# Substitutions in a minibinder against a Halorubrum amino acid-binding protein

The target is an amino acid-binding protein from Halorubrum.

Target sequence: MKDDENTVNAYMIRLELVDEPGELLRSLRPISENGANLLSIFHERGSVTPRGHIPVEVDLEATESQYEAIVADLQNGGINVIQAGEERYSESLVCVLSGHIVDTDLSDTLSQIQDGSNATVTDLSLSAPQGTRNTSSARLRLAVEEGGVSETLETIRGIADAKDLHLIEPLTRGEL

Starting binder sequence: NNPNEIVVKVIFEIEKPDGVEPLRGTLKMSKDLSDEEKEKLIKKFVETMEKLAEKRREELKRR

Folding the sequences together gives this model.
């Protein structure tokens, strides 16, 4: 049985929109018309691409055939698709580290997490309101292979302990 | 929005055989920091993001 034919996957599409009213809504129509579930939209007014257009990133759930139709419909509608690709079917882990994160070498901390697990950091949000030598917080989003969340958390716990950082784990893992 | 907050965002696009993989970073810091501290934070943040991107590029080359 083919896994991908009936499987819903997560996809990310990066677009450039002309800065005119209604362009965002026009770009979303192919998604709904092809039966996909819209997960998120990142649309930042005031930001422009080198062409002077507005960058938009859309995350959606669809089958492969729905995704292909969406991309084709966007292109046929004259919407510039900068990037489109399948996100692997994986688990997402979000956690927060707190403490002297910058002073204990943030780059090394992230390297140890990735070297000690089959996880990839996909987003880093660092809040350092009092500078490099004071308490900071780092929110990490990691892409983790299915079933690997517990091992990744154990790795992060060990690293946090070694560096005297405080780890805030997710309140709910998976469906719980 | 925090009016006493500066936000720096970076996006690295990491090439792979079947497209690109984004790596996103956000730095938040106080407007009240000295210019020297702001520059130091930005430098360390960008260096961290560059190392993450380079490490990922190396991993993807090993296919």
């Amino acid at each position: 049985m083919k896994d991908d034919e009936n499987t819903v996957n997560a996809y990310m599409i990066r677009l450039e929109l002309v800065d005119e009213p209604g362009e965002l809504l026009r770009s979303l129509r192919p998604i709904s018309e092809n039966g996909a579930n819209l997960l998120s939209i990142f649309h930042e007014r005031g930001s422009v691409t080198p062409r002077g257009h507005i960058p938009v990133e859309v995350d959606l759930e669809a089958t492969e055939s729905q995704y292909e139709a969406i991309v084709a419909d966007l292109q046929n509608g004259g919407i510039n698709v900068i990037q489109a690709g399948e996100e692997r079917y994986s688990e997402s882990l979000v956690c927060v580290l707190s403490g002297h994160i910058v002073d204990t070498d943030l780059s090394d901390t992230l390297s140890q997490i990735q070297d000690g697990s089959n996880a990839t950091v996909t987003d880093l949000s660092l809040s350092a309101p009092q500078g490099t030598r004071n308490t900071s917080s780092a929110r990490l989003r990691l892409a983790v292979e299915e079933g690997g969340v517990s091992e990744t958390l154990e790795t992060i716990r060990g690293i946090a302990d070694a560096k005297d950082l405080h780890l805030i784990e997710p309140l709910t893992r998976g469906e719980l | 929005n925090n009016p006493n907050e500066i936000v720096v965002k970076v996006i690295f696009e990491i090439e792979k055989p079947d497209g690109v993989e984004p790596l996103r970073g956000t730095l938040k810091m106080s407007k009240d920091l000295s210019d020297e501290e702001k520059e130091k934070l930005i430098k360390k943040f960008v260096e961290t993001m560059e190392k993450l991107a380079e490490k990922r590029r190396e991993e993807l080359k090993r296919r």

All structures here are computed rather than measured, so every effect on binding is a prediction too.

## The paired strand and the neighboring helix

Trial 1, L27I/K28L, is predicted to be harmful. Both positions lie in the binder's second strand, which pairs with a target strand. Ile27 still meets target Leu126, and Leu28 keeps the backbone hydrogen bonds to target Leu126 and Ala128. These contacts do not explain the loss, and the starting design remains the parent.

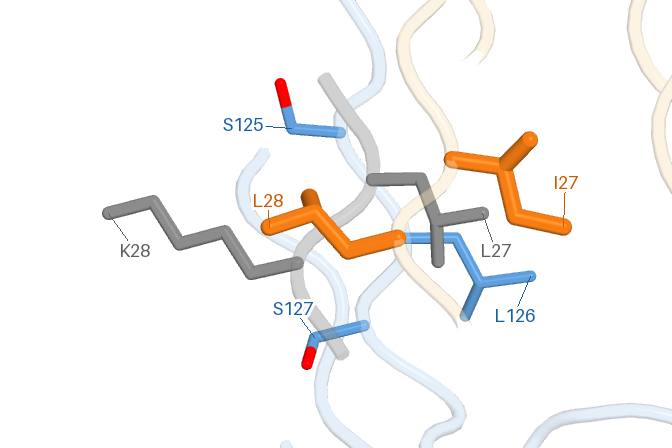
L27I/K28L, with old side chains in gray, new ones in orange, and target Ser125, Leu126 and Ser127 in blue. These views use one predicted model apiece and draw its polar contacts as dashes; the text goes by what most predictions agree on, which may be fewer bonds.

Trial 2, E37R/L52K, is strongly disfavored by the calculation. In the parent's helix, Glu37 grazes target Gly131 and Thr132, while Leu52 rests against target Leu110 and Val121. The variant cannot be placed reliably. Burying a lysine in that nonpolar patch is plausibly costly, though Arg37 may contribute.

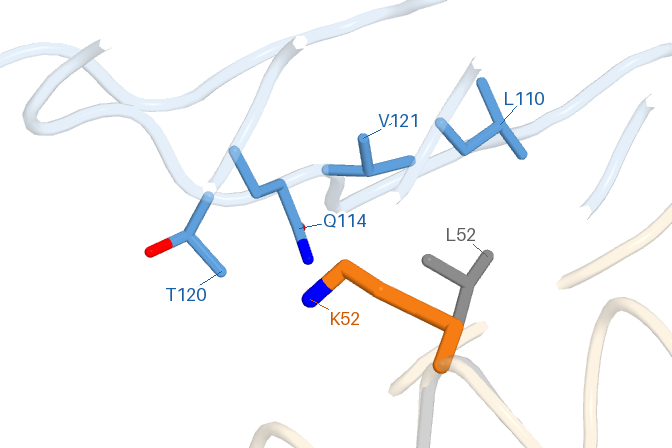
L52K laid onto the parent's pose, near target Leu110 and Val121.

With L41N/K44N in trial 3, predicted affinity decreases. On the binder's helix, Leu41 covers target Ala128, Gly131 and Thr132, and Lys44 lies against target Val102 and Thr132. The asparagines only brush Ala128 and Val102, probably because they offer too little hydrocarbon to reach along these loops.

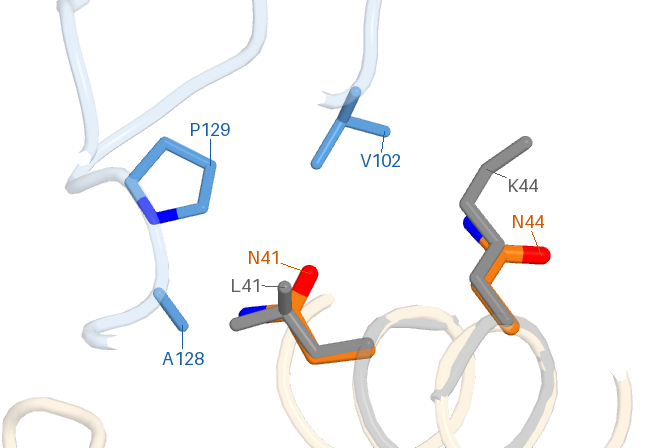
L41N/K44N near target Val102 and Ala128, with the parent laid onto the new pose.

Trial 4 makes E13P/L23Q, which the calculation disfavors. Binder position 23, in the second strand, exchanges packing against target Thr122 for a hydrogen bond to the backbone of target Val121, and the pose shifts. Pro13 loses a faint contact with target Arg14 and, lacking an amide hydrogen, may also disturb the binder's first strand.

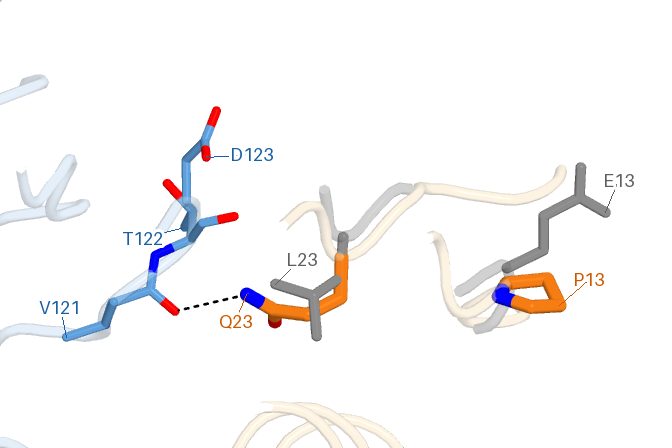
E13P/L23Q with target Val121, Thr122 and Asp123, the parent superimposed on the new pose.

In trial 5, V20H/L52F is predicted to be very harmful. The parent's Val20, in the second strand, only skims target Gln83, whereas Leu52 sits against target Leu110 and Val121. No reliable pose emerges, so crowding by the phenyl ring is only a guess.

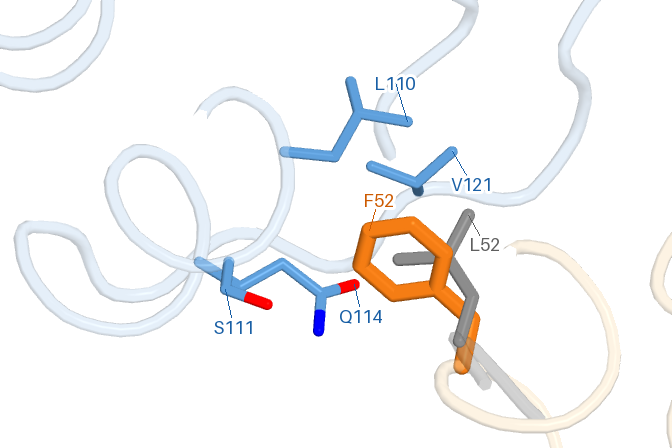
L52F beside target Leu110, Gln114 and Val121.

Trial 6, E13Y/F45I, is predicted to be harmless. Binder Tyr13 finds no lasting partner. On the helix, Ile45 keeps target Leu124 but loses target Leu126, and the pose shifts. A smaller hydrophobic side chain seems adequate here, but the pair brings no gain and the parent is unchanged.

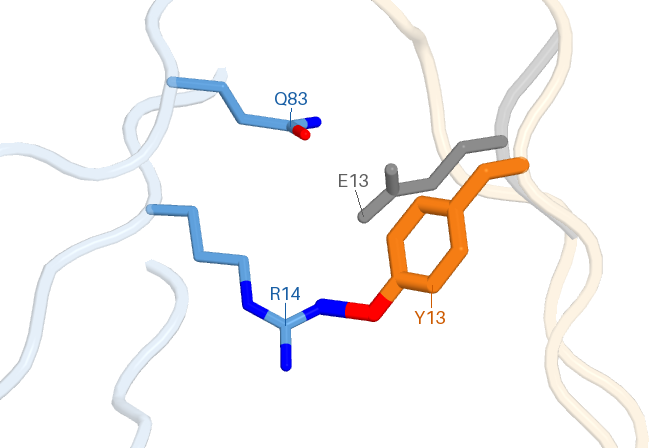
E13Y with target Arg14 and Gln83.

## The edge near target Pro50 and the helix face

Trial 7 introduces D18N/P22Y, and predicted affinity increases. Binder loop position 18 has no stable contact before or after. In the second strand, Pro22 hardly reaches target Arg14 and Thr122, but in a shifted pose Tyr22 lies against target Thr49, Pro50 and Ile82 and hydrogen-bonds to target Glu16. A ring with a polar tip suits this mixed surface and is the likelier cause, though it is not tested alone. Both substitutions enter the parent.

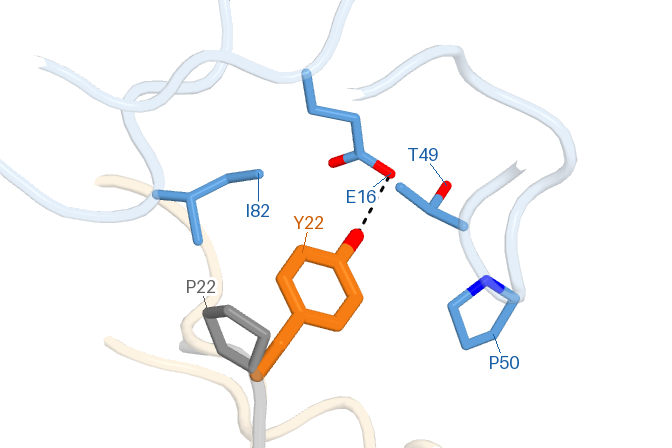
P22Y among target Glu16, Thr49, Pro50 and Ile82, with the earlier binder laid onto the new pose.

For I11V/L52F in trial 8, predicted affinity decreases sharply. Shortening binder Ile11, in the first strand, removes its contact with target Pro50. Phe52 retains target Leu110 and Val121 and adds Gln114. Since both trials containing L52F fare badly, the ring may fit poorly despite touching more of the target.

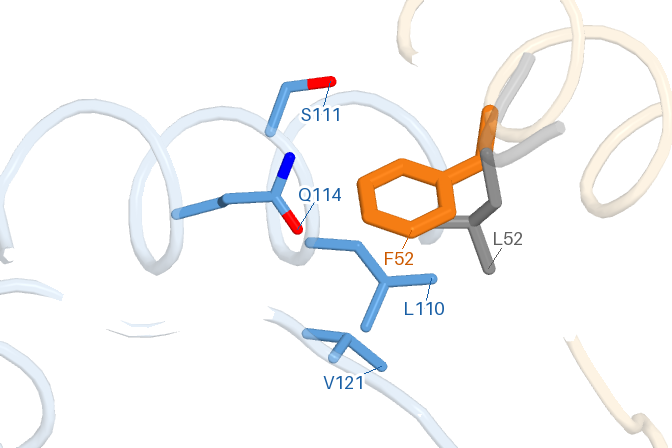
L52F with target Leu110, Ser111, Gln114 and Val121.

The substitutions of trial 9, E13P/R56K, are strongly disfavored. In this parent, binder Glu13 forms a salt bridge with target Arg51, although it also lies near target Glu16, and proline removes both interactions. On the helix, Lys56 keeps little of the arginine's contact with target Thr120. Either loss, or strand distortion by proline, could matter.

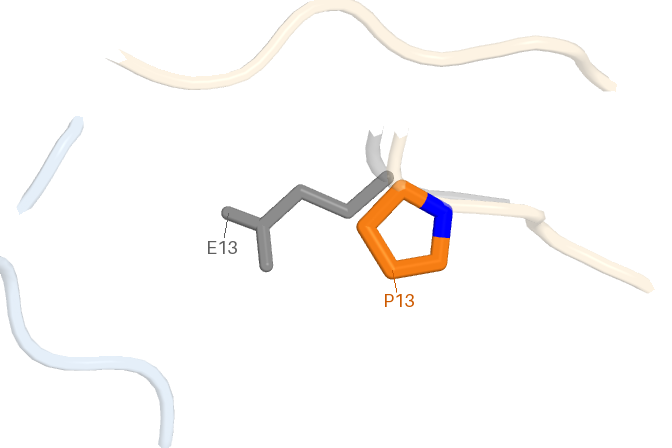
E13P with the parent laid onto the new pose and no target residue close enough to draw.

Trial 10, L27E/K51W, is predicted to be very harmful. Trp51 gives the binder's helix new contacts with target Leu110 and Ser111, while Glu27 sets a carboxylate against target Leu126. Stripping water from that charge may outweigh the added packing, although the bulky indole could also be at fault.

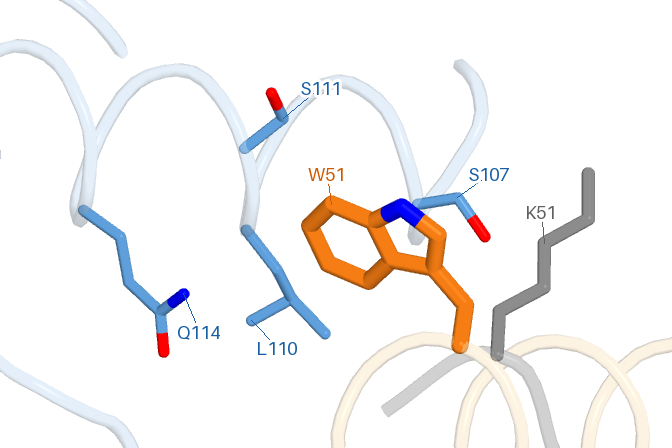
K51W near target Ser107, Leu110 and Ser111.

In trial 11, V20I/F45L leaves predicted affinity about the same and is not kept. Binder Ile20 reaches target Arg51. Leu45, like the earlier isoleucine, holds target Leu124 and releases Leu126, again suggesting that this position can do without an aromatic ring.

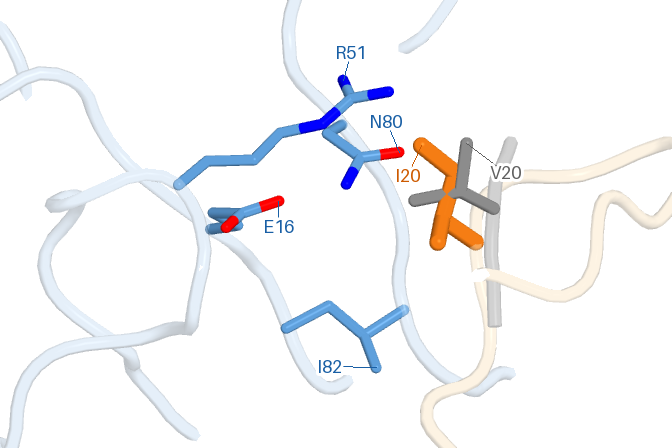
V20I near target Glu16, Arg51 and Ile82.

Trial 12 brings E15W/T48M, which is disfavored by the calculation. Trp15, in the binder's first strand, merely grazes target Arg51. On the helix, Met48 keeps the threonine's contacts with target Leu106 and Ser107 and extends to Leu124. The longer side chain may crowd an already filled space, but the contacts show no clear defect.

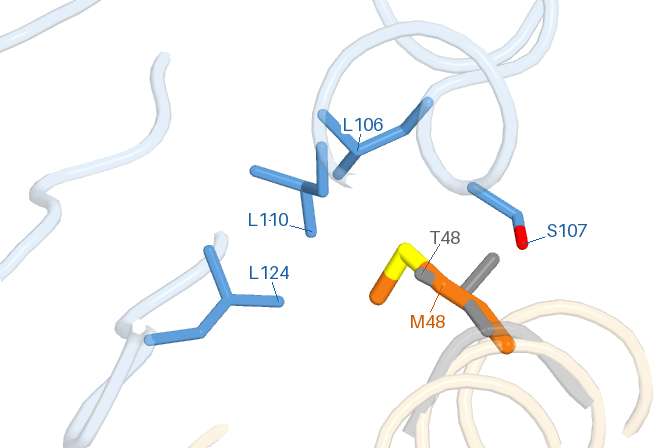
T48M with target Leu106, Ser107 and Leu124.

## The ends of the second strand and the loop around target Thr132

Y22W/S30F, in trial 13, is predicted to be harmless. Binder Trp22 keeps target Ile82 but trades the tyrosine's other partners for target Arg14, Pro55, Val56 and Glu57. At the strand's far end, Phe30 adds a backbone hydrogen bond with target Pro129 and touches Gln130. The broader contact yields no net benefit, so the parent stands.

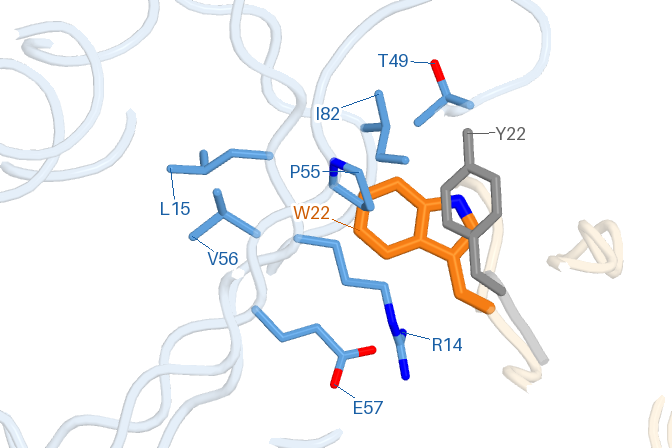
Y22W among target Arg14, Pro55, Val56, Glu57 and Ile82.

Trial 14, E21F/K44Y, is neutral in the calculation and is not carried forward. Binder Phe21 meets target Thr122, where the glutamate has no regular partner. Tyr44 keeps target Val102 and exchanges Thr132 for Leu106, hydrogen-bonding to its backbone. Unlike asparagine, tyrosine may have enough reach and nonpolar surface to replace lysine.

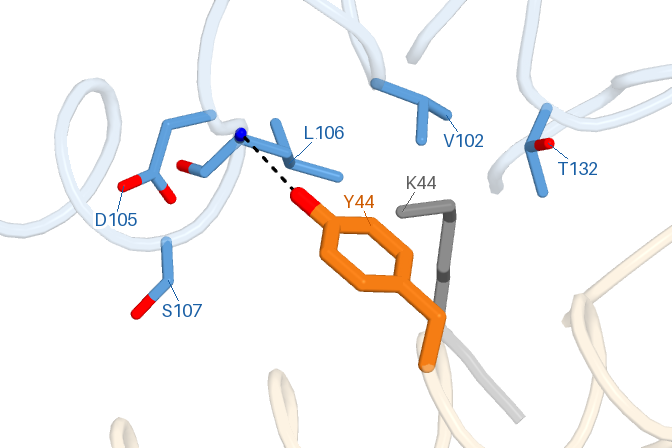
K44Y with target Val102, Leu106 and Thr132.

With E15W/K40Q in trial 15, predicted affinity is essentially unchanged, as is the parent. Binder Gln40, on the helix, removes a positive charge near target Arg133 but loosens the contact with target Thr132, and these effects may cancel. Trp15 again brushes target Arg51. Its tolerance here points toward T48M as the liability in trial 12.

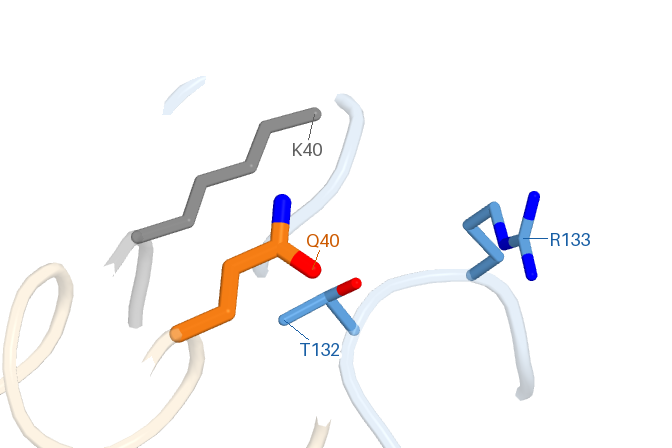
K40Q beside target Thr132 and Arg133.

## The target helix and the adjoining strand

Trial 16, K16S/K51M, is predicted to be helpful. Binder loop position 16 makes no persistent contact in either form. Lys51 scarcely reaches target Ser107, whereas Met51 lies along Ser107, Leu110 and Ser111 of the target helix. Binder Thr48 also gains target Leu110, and binder Lys55 hydrogen-bonds to target Ser111. A flexible, uncharged side chain plausibly lets the helices fit more closely, though Ser16 may contribute. Both substitutions join the parent.

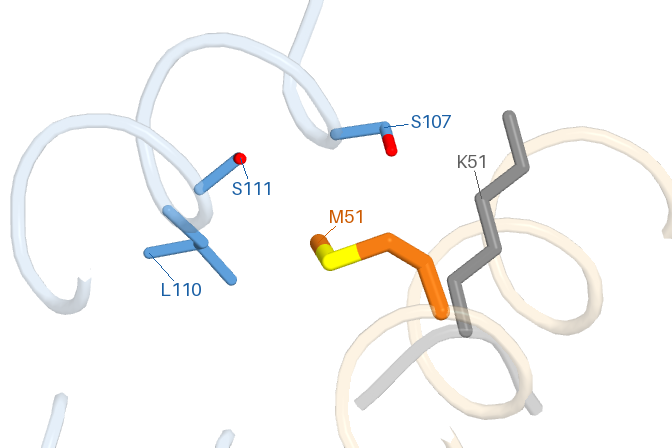
K51M beside target Ser107, Leu110 and Ser111.

In trial 17, Y22A/L23M decreases predicted affinity. Binder Ala22 gains a backbone hydrogen bond to target Arg14 but loses the ring that, in this parent, rests on target Pro50. Met23 only skims target Thr120, Val121 and Thr122, where leucine sits firmly against Thr122. Looser packing at either position could account for the result.

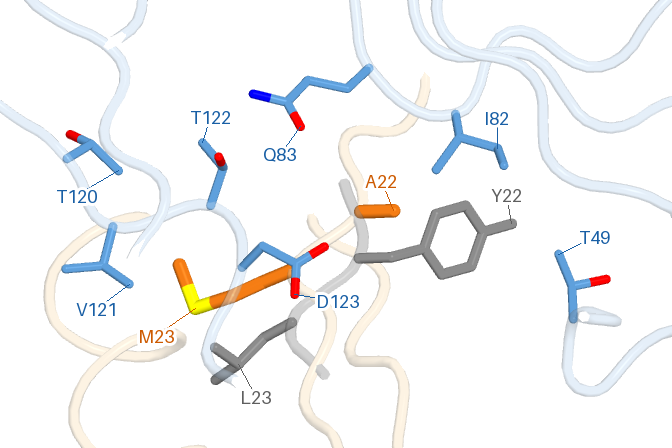
Y22A/L23M with target Thr49, Ile82, Val121 and Thr122.

Trial 18, L41I/M49Q, is strongly disfavored by the calculation. Binder Ile41 keeps the leucine's partners, target Ala128, Gly131 and Thr132, while Gln49 largely loses the methionine's contact with target Leu124. New salt bridges from binder Lys40 and Lys44 to target Asp103 and Asp105 do not compensate. A polar amide may be ill suited beside Leu124, and β-branched isoleucine may also strain the helix.

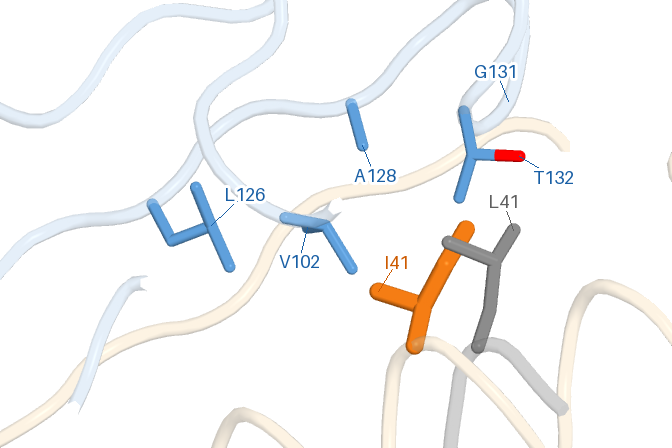
L41I near target Ala128, Gly131 and Thr132.

## The whole interface

The best design comes from trial 16 and carries K16S/D18N/P22Y/K51M. The calculation favors it strongly over the start and models its interface with confidence.

Final binder sequence: NNPNEIVVKVIFEIESPNGVEYLRGTLKMSKDLSDEEKEKLIKKFVETMEMLAEKRREELKRR

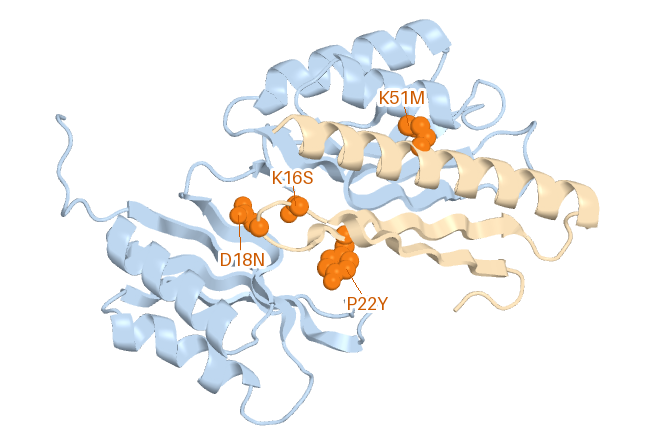
The final complex, with the target in pale blue, the binder in pale orange and the side chains that differ from the start as orange spheres.

The predictions favor a binder that pairs a strand with the target and lays a helix alongside. Binder Arg24, Thr26 and Lys28 supply backbone hydrogen bonds along target residues 122 to 128. Hydrophobic side chains at binder positions 27, 45 and 49 cover target Leu124 and Leu126, with some freedom of size at 45. Binder Leu41 and a long side chain at 44 meet the target's loops, while Thr48 and Leu52 fit against its helix. Beyond them, binder Lys55 pairs with target Asp115, and binder Arg56 rests on target Thr120.

The predicted gains come at the margins, in variants with tyrosine at binder position 22 near target Pro50 and methionine at 51 along the target helix. Because substitutions come in pairs, individual preferences remain inferences. On that footing, the predictions argue against lysine or phenylalanine at binder position 52, polar replacements at 27, 41 and 49, methionine at 48 and proline at 13. They also give little reason to add bulk simply to touch more of the target.